The target was the lasso peptide biosynthesis B2 protein from a Xanthomonadales bacterium.

Target sequence (possibly one domain of the protein): MNWHEKLLALLLLPKARNHIVLINKELESKPYDELLNNTYNHPIKKQSLESIVKAYFWASRLLEKGSCLPRSIALFQHLRAVGYEVEHKFGVNKNDSKLAAHAWVEYNGNPLNESADLRKKFTVMD

Starting nanobody, numbered sequentially along the chain: DVQLVESGGGLVQPGGSLRLSCAYSGSVSLFFLIDWYRQAPGKERELVAGIFIGGTSNADSTNYADSVKGRFTISRDSAKNTVYLQMNSLKPEDTAVYYCNALFYRDNEFYSYWGQGTQVTVSS

In silico complex, binder last:
């Protein structure tokens, strides 16, 4: 990631944080798939994919750990609003002694900022 | 508090039918997945069928174990917060305790809970 992309990610960080907080609050009262279909209003120039992704993952770390669901919904809404054709994915792993679940965003079939073995570990629920 | 209440088990002859119910409730943000598992005496618990209820409201994603495909149907009534397992063409090897399990989201984490189980016995 070049210097300009890092600077953009830092500038996006407060908005990304507030967006994740809002989505986490909306999850208390709104269906998950309604949130995926909601339009995020952003005044719109194409922004670097890498900058947006970095901003949302940095913001997620600042908010206390591991909230993949509100992060992935907010990231999906933002990327779609600026013109990237992205998919939101939800997967489960039933091979452990406990059920595990994960939510993420894909661009051109590639999970964004996720581990390389994600698709081996989780079965996508459509 | 999460609650899962299974019902509908019983004794049935081979070839018969039963419908199991799993009513789910609790102080959670979202329920995502309701599964039915079964455990026969001396065997490991195995997945029977599952239904994804956190996705598109118009079509639920379902899955089945190979041993029950074409005989069992999982469905939900979202107005009653209940998932059903319709079991047709029952065989003695379907005899087991049937458990529902819910995957839900609360406090920024995914959790699962097990019901208490309901006995299904298929015997002449």
């Amino acid at each position: 990631m070049n210097w300009h992309e890092k600077l953009l990610a830092l500038l996006l960080l407060p908005k990304a944080r507030n967006h994740i907080v809002l989505i986490n609050k909306e999850l208390e009262s709104k269906p998950y798939d309604e949130l995926l279909n909601n339009t995020y209003n952003h005044p719109i120039k194409k922004q670097s994919l890498e900058s947006i992704v970095k901003a949302y993952f940095w913001a997620s770390r600042l908010l206390e750990k591991g909230s993949c669901l509100p992060r992935s919904i907010a990231l999906f809404q933002h990327l779609r609003a600026v013109g990237y054709e992205v998919e939101h994915k939800f997967g489960v792993n039933k091979n452990d002694s406990k059920l595990a679940a994960h939510a993420w965003v894909e661009y051109n079939g590639n999970p964004l900022n996720e581990s390389a073995d994600l698709r081996k570990k989780f079965t996508v629920m459509d | 508090d999460v609650q899962l209440v299974e019902s509908g088990g019983g004794l049935v002859q081979p070839g018969g039918s039963l419908r199991l119910s799993c009513a789910y409730s609790g102080s959670v943000s979202l329920f995502f997945l309701i599964d039915w598992y079964r455990q026969a005496p001396g065997k490991e618990r195995e997945l029977v069928a599952g239904i994804f209820i956190g996705g598109t409201s118009n079509a639920d994603s379902t899955n089945y174990a190979d041993s029950v495909k074409g005989r069992f149907t999982i469905s939900r009534d979202s107005a009653k917060n209940t998932v059903y397992l319709q079991m047709n063409s029952l065989k003695p090897e379907d005899t087991a305790v049937y458990y529902c399990n819910a995957l839900f989201y609360r406090d920024n984490e995914f959790y699962s809970y097990w019901g208490q189980g309901t006995q299904v016995t298929v015997s002449s």

All structures and outcomes here were computed, and none was checked by experiment.

## Round 1: L103Y

The mutation L103Y, in the binder's CDR3, was predicted to be very harmful. The leucine had rested against target F90, L99 and A101, a nonpolar patch formed by strand and loop residues. With tyrosine there, the binder could no longer be placed reliably on the target. A plausible reading is that the patch had little room for a long aromatic side chain and no partner for its hydroxyl. The starting design remained the current lead.

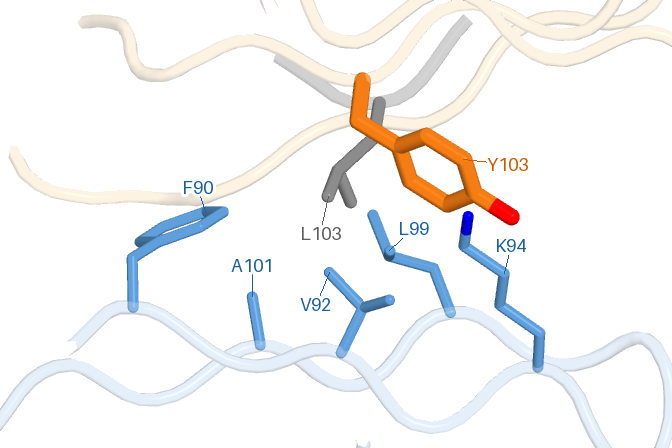
L103Y beside target F90, V92, K94, L99 and A101, with the old side chain in gray, the new one in orange and target residues in blue. These views use one predicted model apiece and draw its polar contacts as dashes; the discussion ignores those that don't recur across predictions.

## Round 2: F52W

With F52W in CDR2, predicted affinity stayed about the same. Phenylalanine had packed against target Y32 and F90, and tryptophan kept both contacts while also reaching target M125. The site apparently had space for a larger ring system, but an added contact did not amount to a better design. The current lead kept F52.

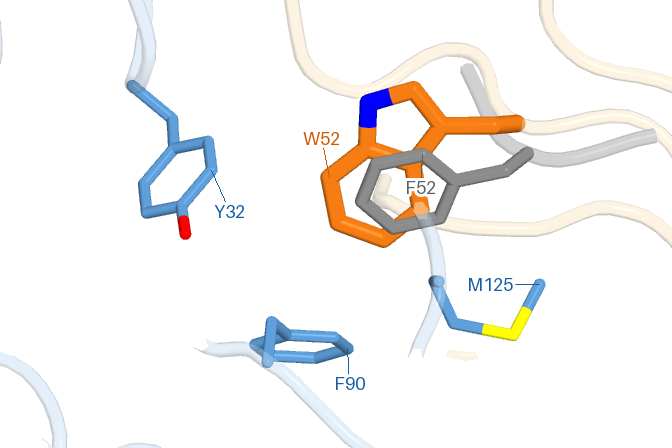
F52W with target Y32, F90 and M125.

## Round 3: S29G

S29G, in CDR1, ranked far lower than the current lead. The binder's serine had made no consistent contact with the target, yet the glycine variant had no dependable binding mode, so lost contacts did not explain the result. Glycine allows many more backbone conformations than other residues, and it may have loosened the loop. The mutation was dropped.

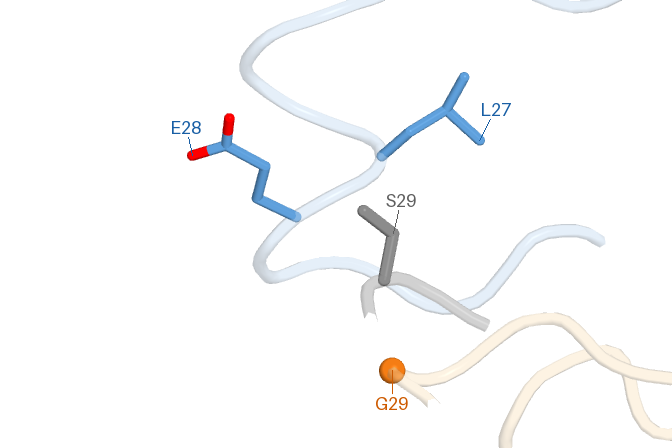
S29G near target L27 and E28.

## Round 4: F32H + G55F + L103K + N108T

Predicted affinity decreased sharply with F32H + G55F + L103K + N108T. In the current lead, binder F32 in CDR1 had no stable contact, G55 in CDR2 only grazed target D33, and N108 in CDR3 lay against target N24 and S67. The variant could not be positioned with any certainty.

Putting a charged lysine where L103 had met nonpolar side chains was an obvious suspect, because burying a charge is costly. With four simultaneous mutations, however, none could be singled out, and none was kept.

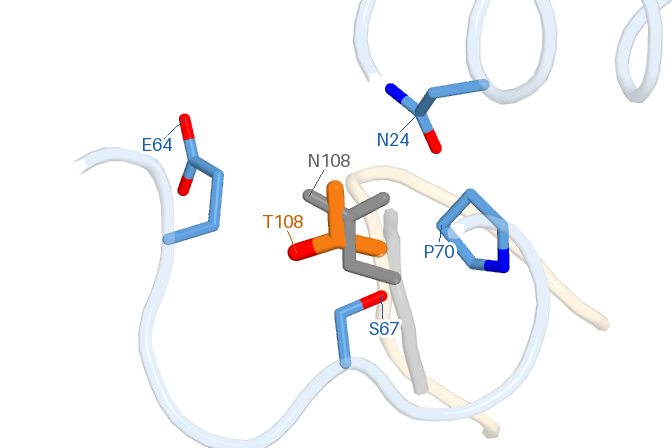
N108T with target N24, E64, S67 and P70.

## Round 5: S29D + Y105L + F110Y + S112R

The combination S29D + Y105L + F110Y + S112R was predicted to do a great deal of harm. Three of these positions had touched the target from CDR3: Y105 lay on target L27, L69 and P70, F110 on L69, F90 and A101, and S112 on L99. No trustworthy pose emerged for the variant.

The mutations removed one aromatic ring, added a hydroxyl to another and placed a long, charged arginine next to a target leucine. Any of these could have disturbed hydrophobic packing, and the new charge in CDR1 might also have mattered. The current lead was unchanged.

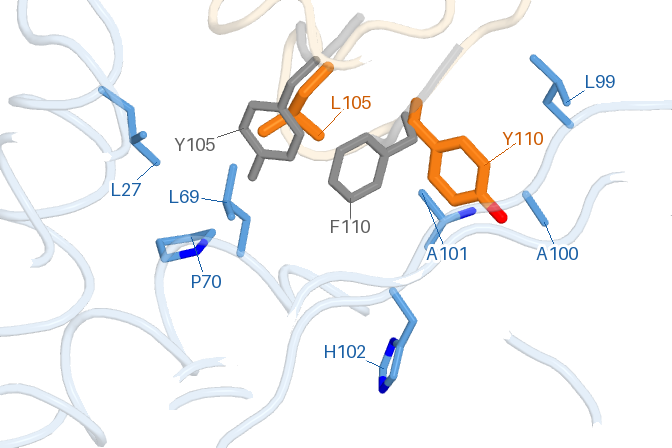
F110Y and Y105L, overlaid on the earlier design's pose, with target L27, L69, P70, L99 and A101.

## Round 6: F32M + L103D + Y105V + E109D

F32M + L103D + Y105V + E109D ranked well below the current lead, by a large margin. The position of the binder again became uncertain, leaving no new contacts to inspect.

Aspartate at binder position 103 would have brought a negative charge to the nonpolar patch, and valine at 105 offered much less surface than tyrosine. Binder E109 had formed a salt bridge with target K65, and aspartate, with the same charge on a shorter side chain, might have fallen short of it. These explanations could not be separated, and all four mutations were discarded.

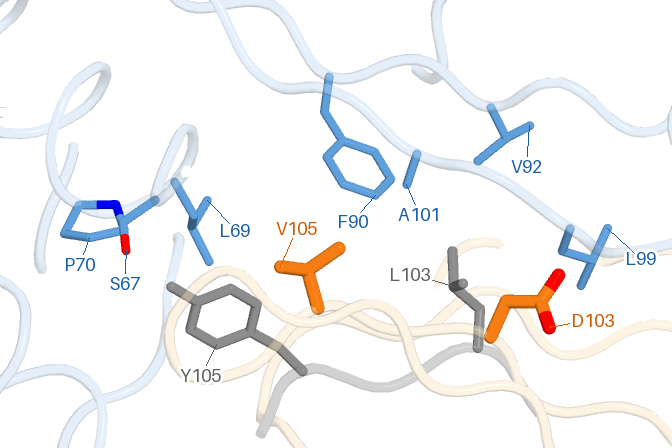
Y105V and L103D, overlaid on the earlier design's pose, with target L69, P70, F90, L99 and A101.

## Round 7: F32L + G55A + L103I + F110M

For F32L + G55A + L103I + F110M, predicted affinity fell steeply, and no convincing complex was obtained. Binder L103 and F110 had shared target F90 and A101, and both replacements were still hydrophobic. Isoleucine, though, branches closer to the backbone than leucine, and methionine is flexible where phenylalanine is flat and rigid.

The result suggested that shape mattered as well as hydrophobicity, although the mutations in CDR1 and CDR2 could equally have contributed. The starting design was still the current lead.

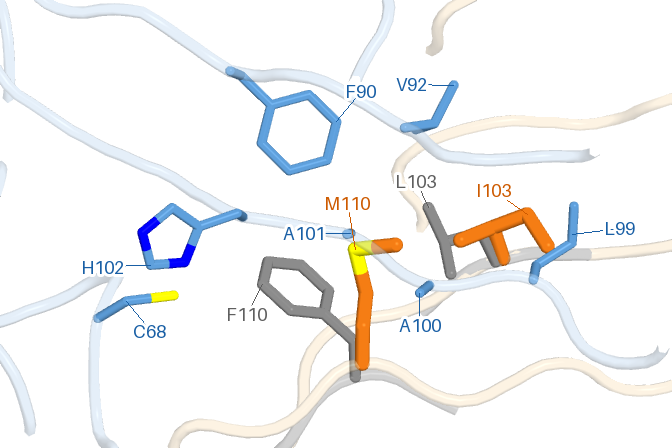
F110M and L103I, overlaid on the earlier design's pose, with target F90, V92, L99 and A101.

## Round 8: S29F

S29F increased predicted affinity. Where the binder's serine had no lasting contact, phenylalanine lay across target S29, K30 and P31, at the end of a helix and in the loop that follows. The neighboring binder residue L30 also came into contact with target L27.

A proline ring and the aliphatic part of a lysine both make good surfaces for an aromatic ring, and this packing probably helped anchor CDR1. The position at which glycine had been so costly thus had room for a large side chain. The S29F variant became the current lead.

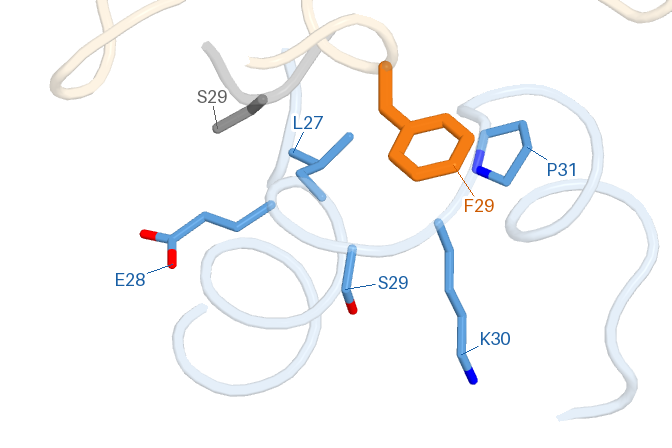
S29F with target L27, E28, S29, K30 and P31, the old binder being overlaid on the new pose.

## Round 9: F52L

The mutation F52L ranked far lower. In the current lead, binder F52 touched target Y32, F90 and M125, whereas leucine reached only the first two. Other contacts shifted too. Binder L33 and N63 picked up target M125 and binder Y105 met target L27, but binder F29 lost target K30 and P31, and binder L103 lost target F90.

Since tryptophan had been tolerated here and leucine was not, a broad aromatic side chain seemed necessary to seat the binder against the target's two rings. F52 was retained.

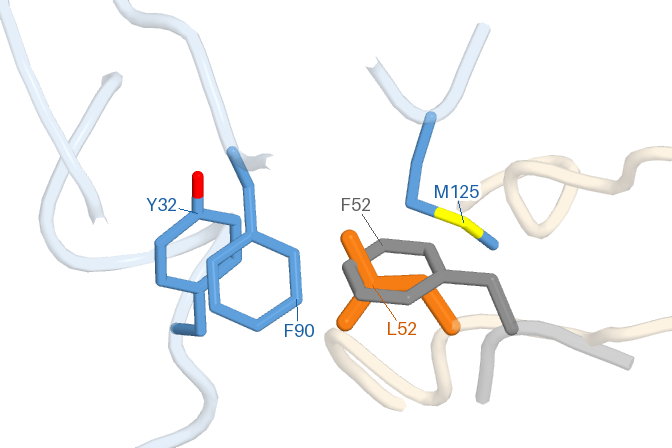
F52L with target Y32, F90 and M125.

## Round 10: L30N

L30N, in CDR1, was predicted to be helpful. Leucine had simply packed against target L27. Asparagine formed hydrogen bonds to the backbone of target L27, K30 and Y32, and also lay against P31 and Y32. Binder F29 gained target E28, the backbone of binder D107 bonded to that same glutamate, and binder Y105 gained target L27, while binder F52 lost target Y32.

The end of a helix and its adjoining loop often expose backbone groups that lack partners. An amide can both donate and accept hydrogen bonds, which probably made it a better match than leucine. This design, carrying S29F + L30N, became the current lead.

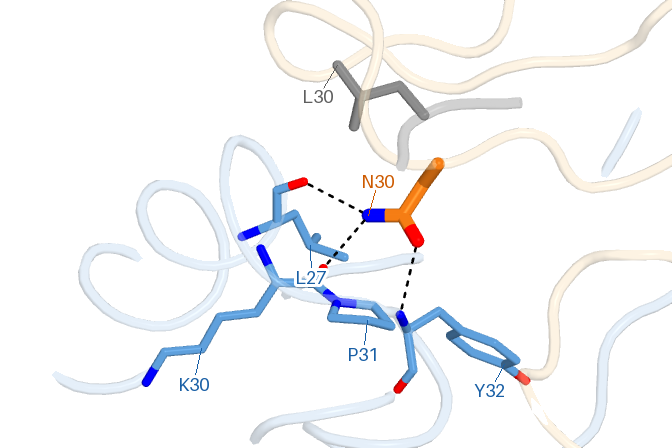
L30N with target L27, K30, P31 and Y32.

## Round 11: F32L + G54W + N108A + F110W

A large decrease in predicted affinity followed F32L + G54W + N108A + F110W. By this stage binder F32 packed against target Y32, L69 and F90, and leucine held none of these steadily. Binder N108 had touched target N24 and K65 and bonded to the K65 backbone, whereas alanine only brushed that area.

In CDR2, W54 gained packing on target Y32 and D126, and in CDR3, W110 kept the partners of F110. Binder T56 lost its hydrogen bond to target D33, and binder L103 lost target F90. The added bulk may have displaced the binder, or the smaller residues may have left gaps. The set was not carried forward.

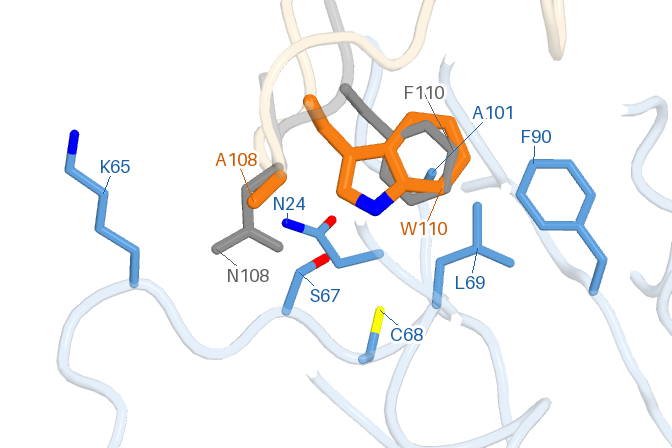
F110W and N108A with target N24, K65, S67, L69, F90 and A101.

## Round 12: S57I

S57I, in CDR2, was predicted to be harmless, with no clear benefit. Serine had made only a glancing contact with target D33, and isoleucine instead packed against target N37, one turn further along the helix. Touching that polar side chain apparently added little. The current lead kept its serine.

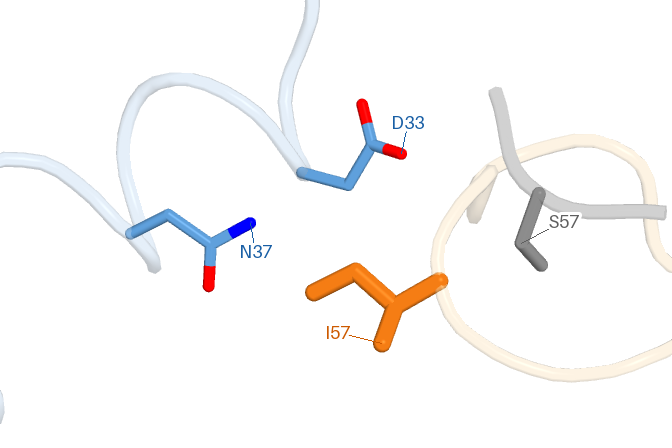
S57I with target D33 and N37.

## Round 13: F32I

With F32I alone, the design ranked lower. The binder's phenylalanine had spanned target Y32, L69 and F90. Isoleucine kept the two aromatic partners but no longer reached L69, and binder T56 lost its hydrogen bond to target D33. The ring probably filled the space among these three target residues better than a shorter, branched side chain could. F32 stayed in the current lead.

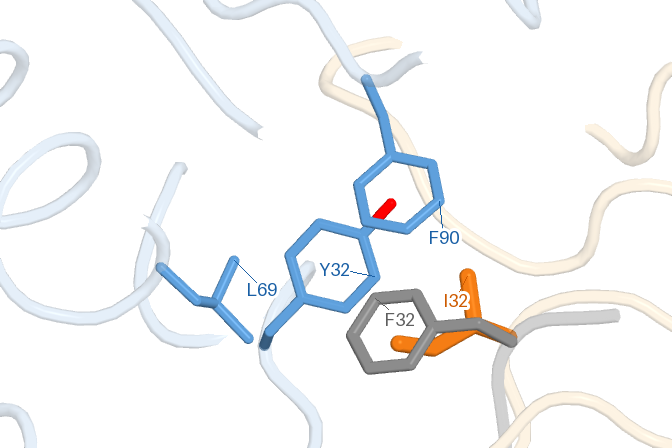
F32I with target Y32, L69 and F90.

## Round 14: Y105K

Y105K was predicted to be severely harmful. The binder's tyrosine had covered target L27, L69 and P70 while forming a hydrogen bond to target N24. With lysine, no reliable arrangement of the complex was found. A thin, flexible, charged side chain was probably a poor replacement for a flat ring on this nonpolar surface. The mutation was rejected.

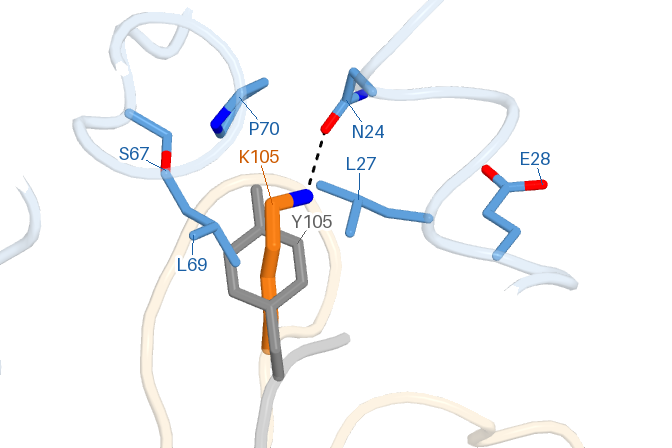
Y105K with target N24, L27, E28, S67, L69 and P70.

## Round 15: G54P + S57I + Y105W + N108G

Predicted affinity increased with G54P + S57I + Y105W + N108G. In CDR2, G54 had only skimmed target Y32 and D33, whereas proline packed on Y32 and made a backbone-to-backbone hydrogen bond with D33. Binder I57 lay along target D33, E34 and N37 and bonded to D33 through its backbone. Binder N58 added two hydrogen bonds to D33, and binder T56 traded its earlier bond to D33 for one to target E34. Proline may have stiffened the loop in a shape that suited this helix.

In CDR3, W105 still covered target L27, L69 and P70, without the tyrosine's bond to N24. G108 gave up the asparagine's contacts with target N24 and K65 and bonded through its backbone to target S67. S57I alone had been neutral, so the gain presumably needed at least one of the other mutations, but none was isolated. All four were kept.

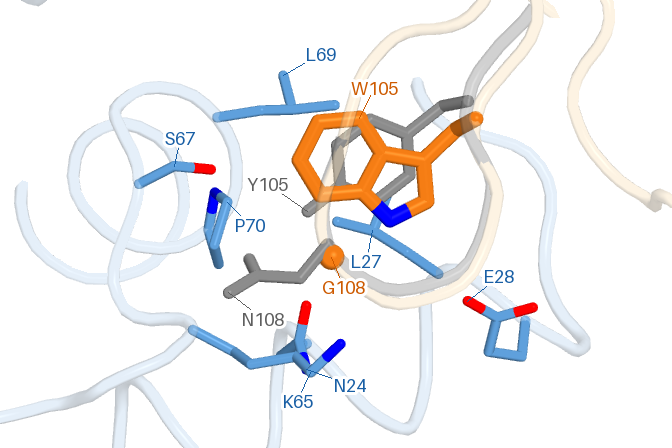
Y105W and N108G with target N24, L27, K65, S67, L69 and P70.

## The final design

The best design overall carried S29F + L30N + G54P + S57I + Y105W + N108G. It ranked far higher than the starting nanobody, and its interface was predicted with confidence.

Final sequence: DVQLVESGGGLVQPGGSLRLSCAYSGSVFNFFLIDWYRQAPGKERELVAGIFIPGTINADSTNYADSVKGRFTISRDSAKNTVYLQMNSLKPEDTAVYYCNALFWRDGEFYSYWGQGTQVTVSS

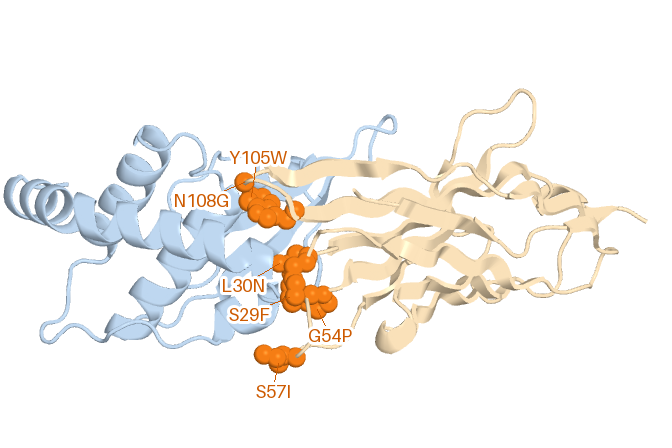
The whole final complex, with the target in pale blue, the binder in pale orange and side chains that differ from the start as orange spheres.

## What this target wanted from a binder

The predictions favored close hydrophobic packing over target L27, Y32, L69, P70, F90, L99 and A101. That meant phenylalanine at binder position 32, phenylalanine or tryptophan at 52, leucine at 103 and tyrosine or tryptophan at 105. F110 also belonged to this core, although it was never mutated alone. Alongside it, binder L33 packed on target V92 and L99, and binder D35 formed a salt bridge with target K94, neither having been varied.

Around target L27 to Y32, the predictions favored an aromatic ring at binder position 29 and an asparagine at 30 that could bond to the target backbone. At target D33 and E34, they favored a CDR2 rich in hydrogen bonds, many from its own backbone, as obtained in the design combining P54 and I57 with W105 and G108.

The single mutations to avoid, according to the predictions, were glycine at binder position 29, isoleucine at 32, leucine at 52, tyrosine at 103 and lysine at 105. Every variant that replaced L103 or put a charge into the hydrophobic core ranked far lower, though most carried other mutations too. Extra contacts alone did not raise predicted affinity, and the favored side chains matched both the shape and the polarity of the surface they met.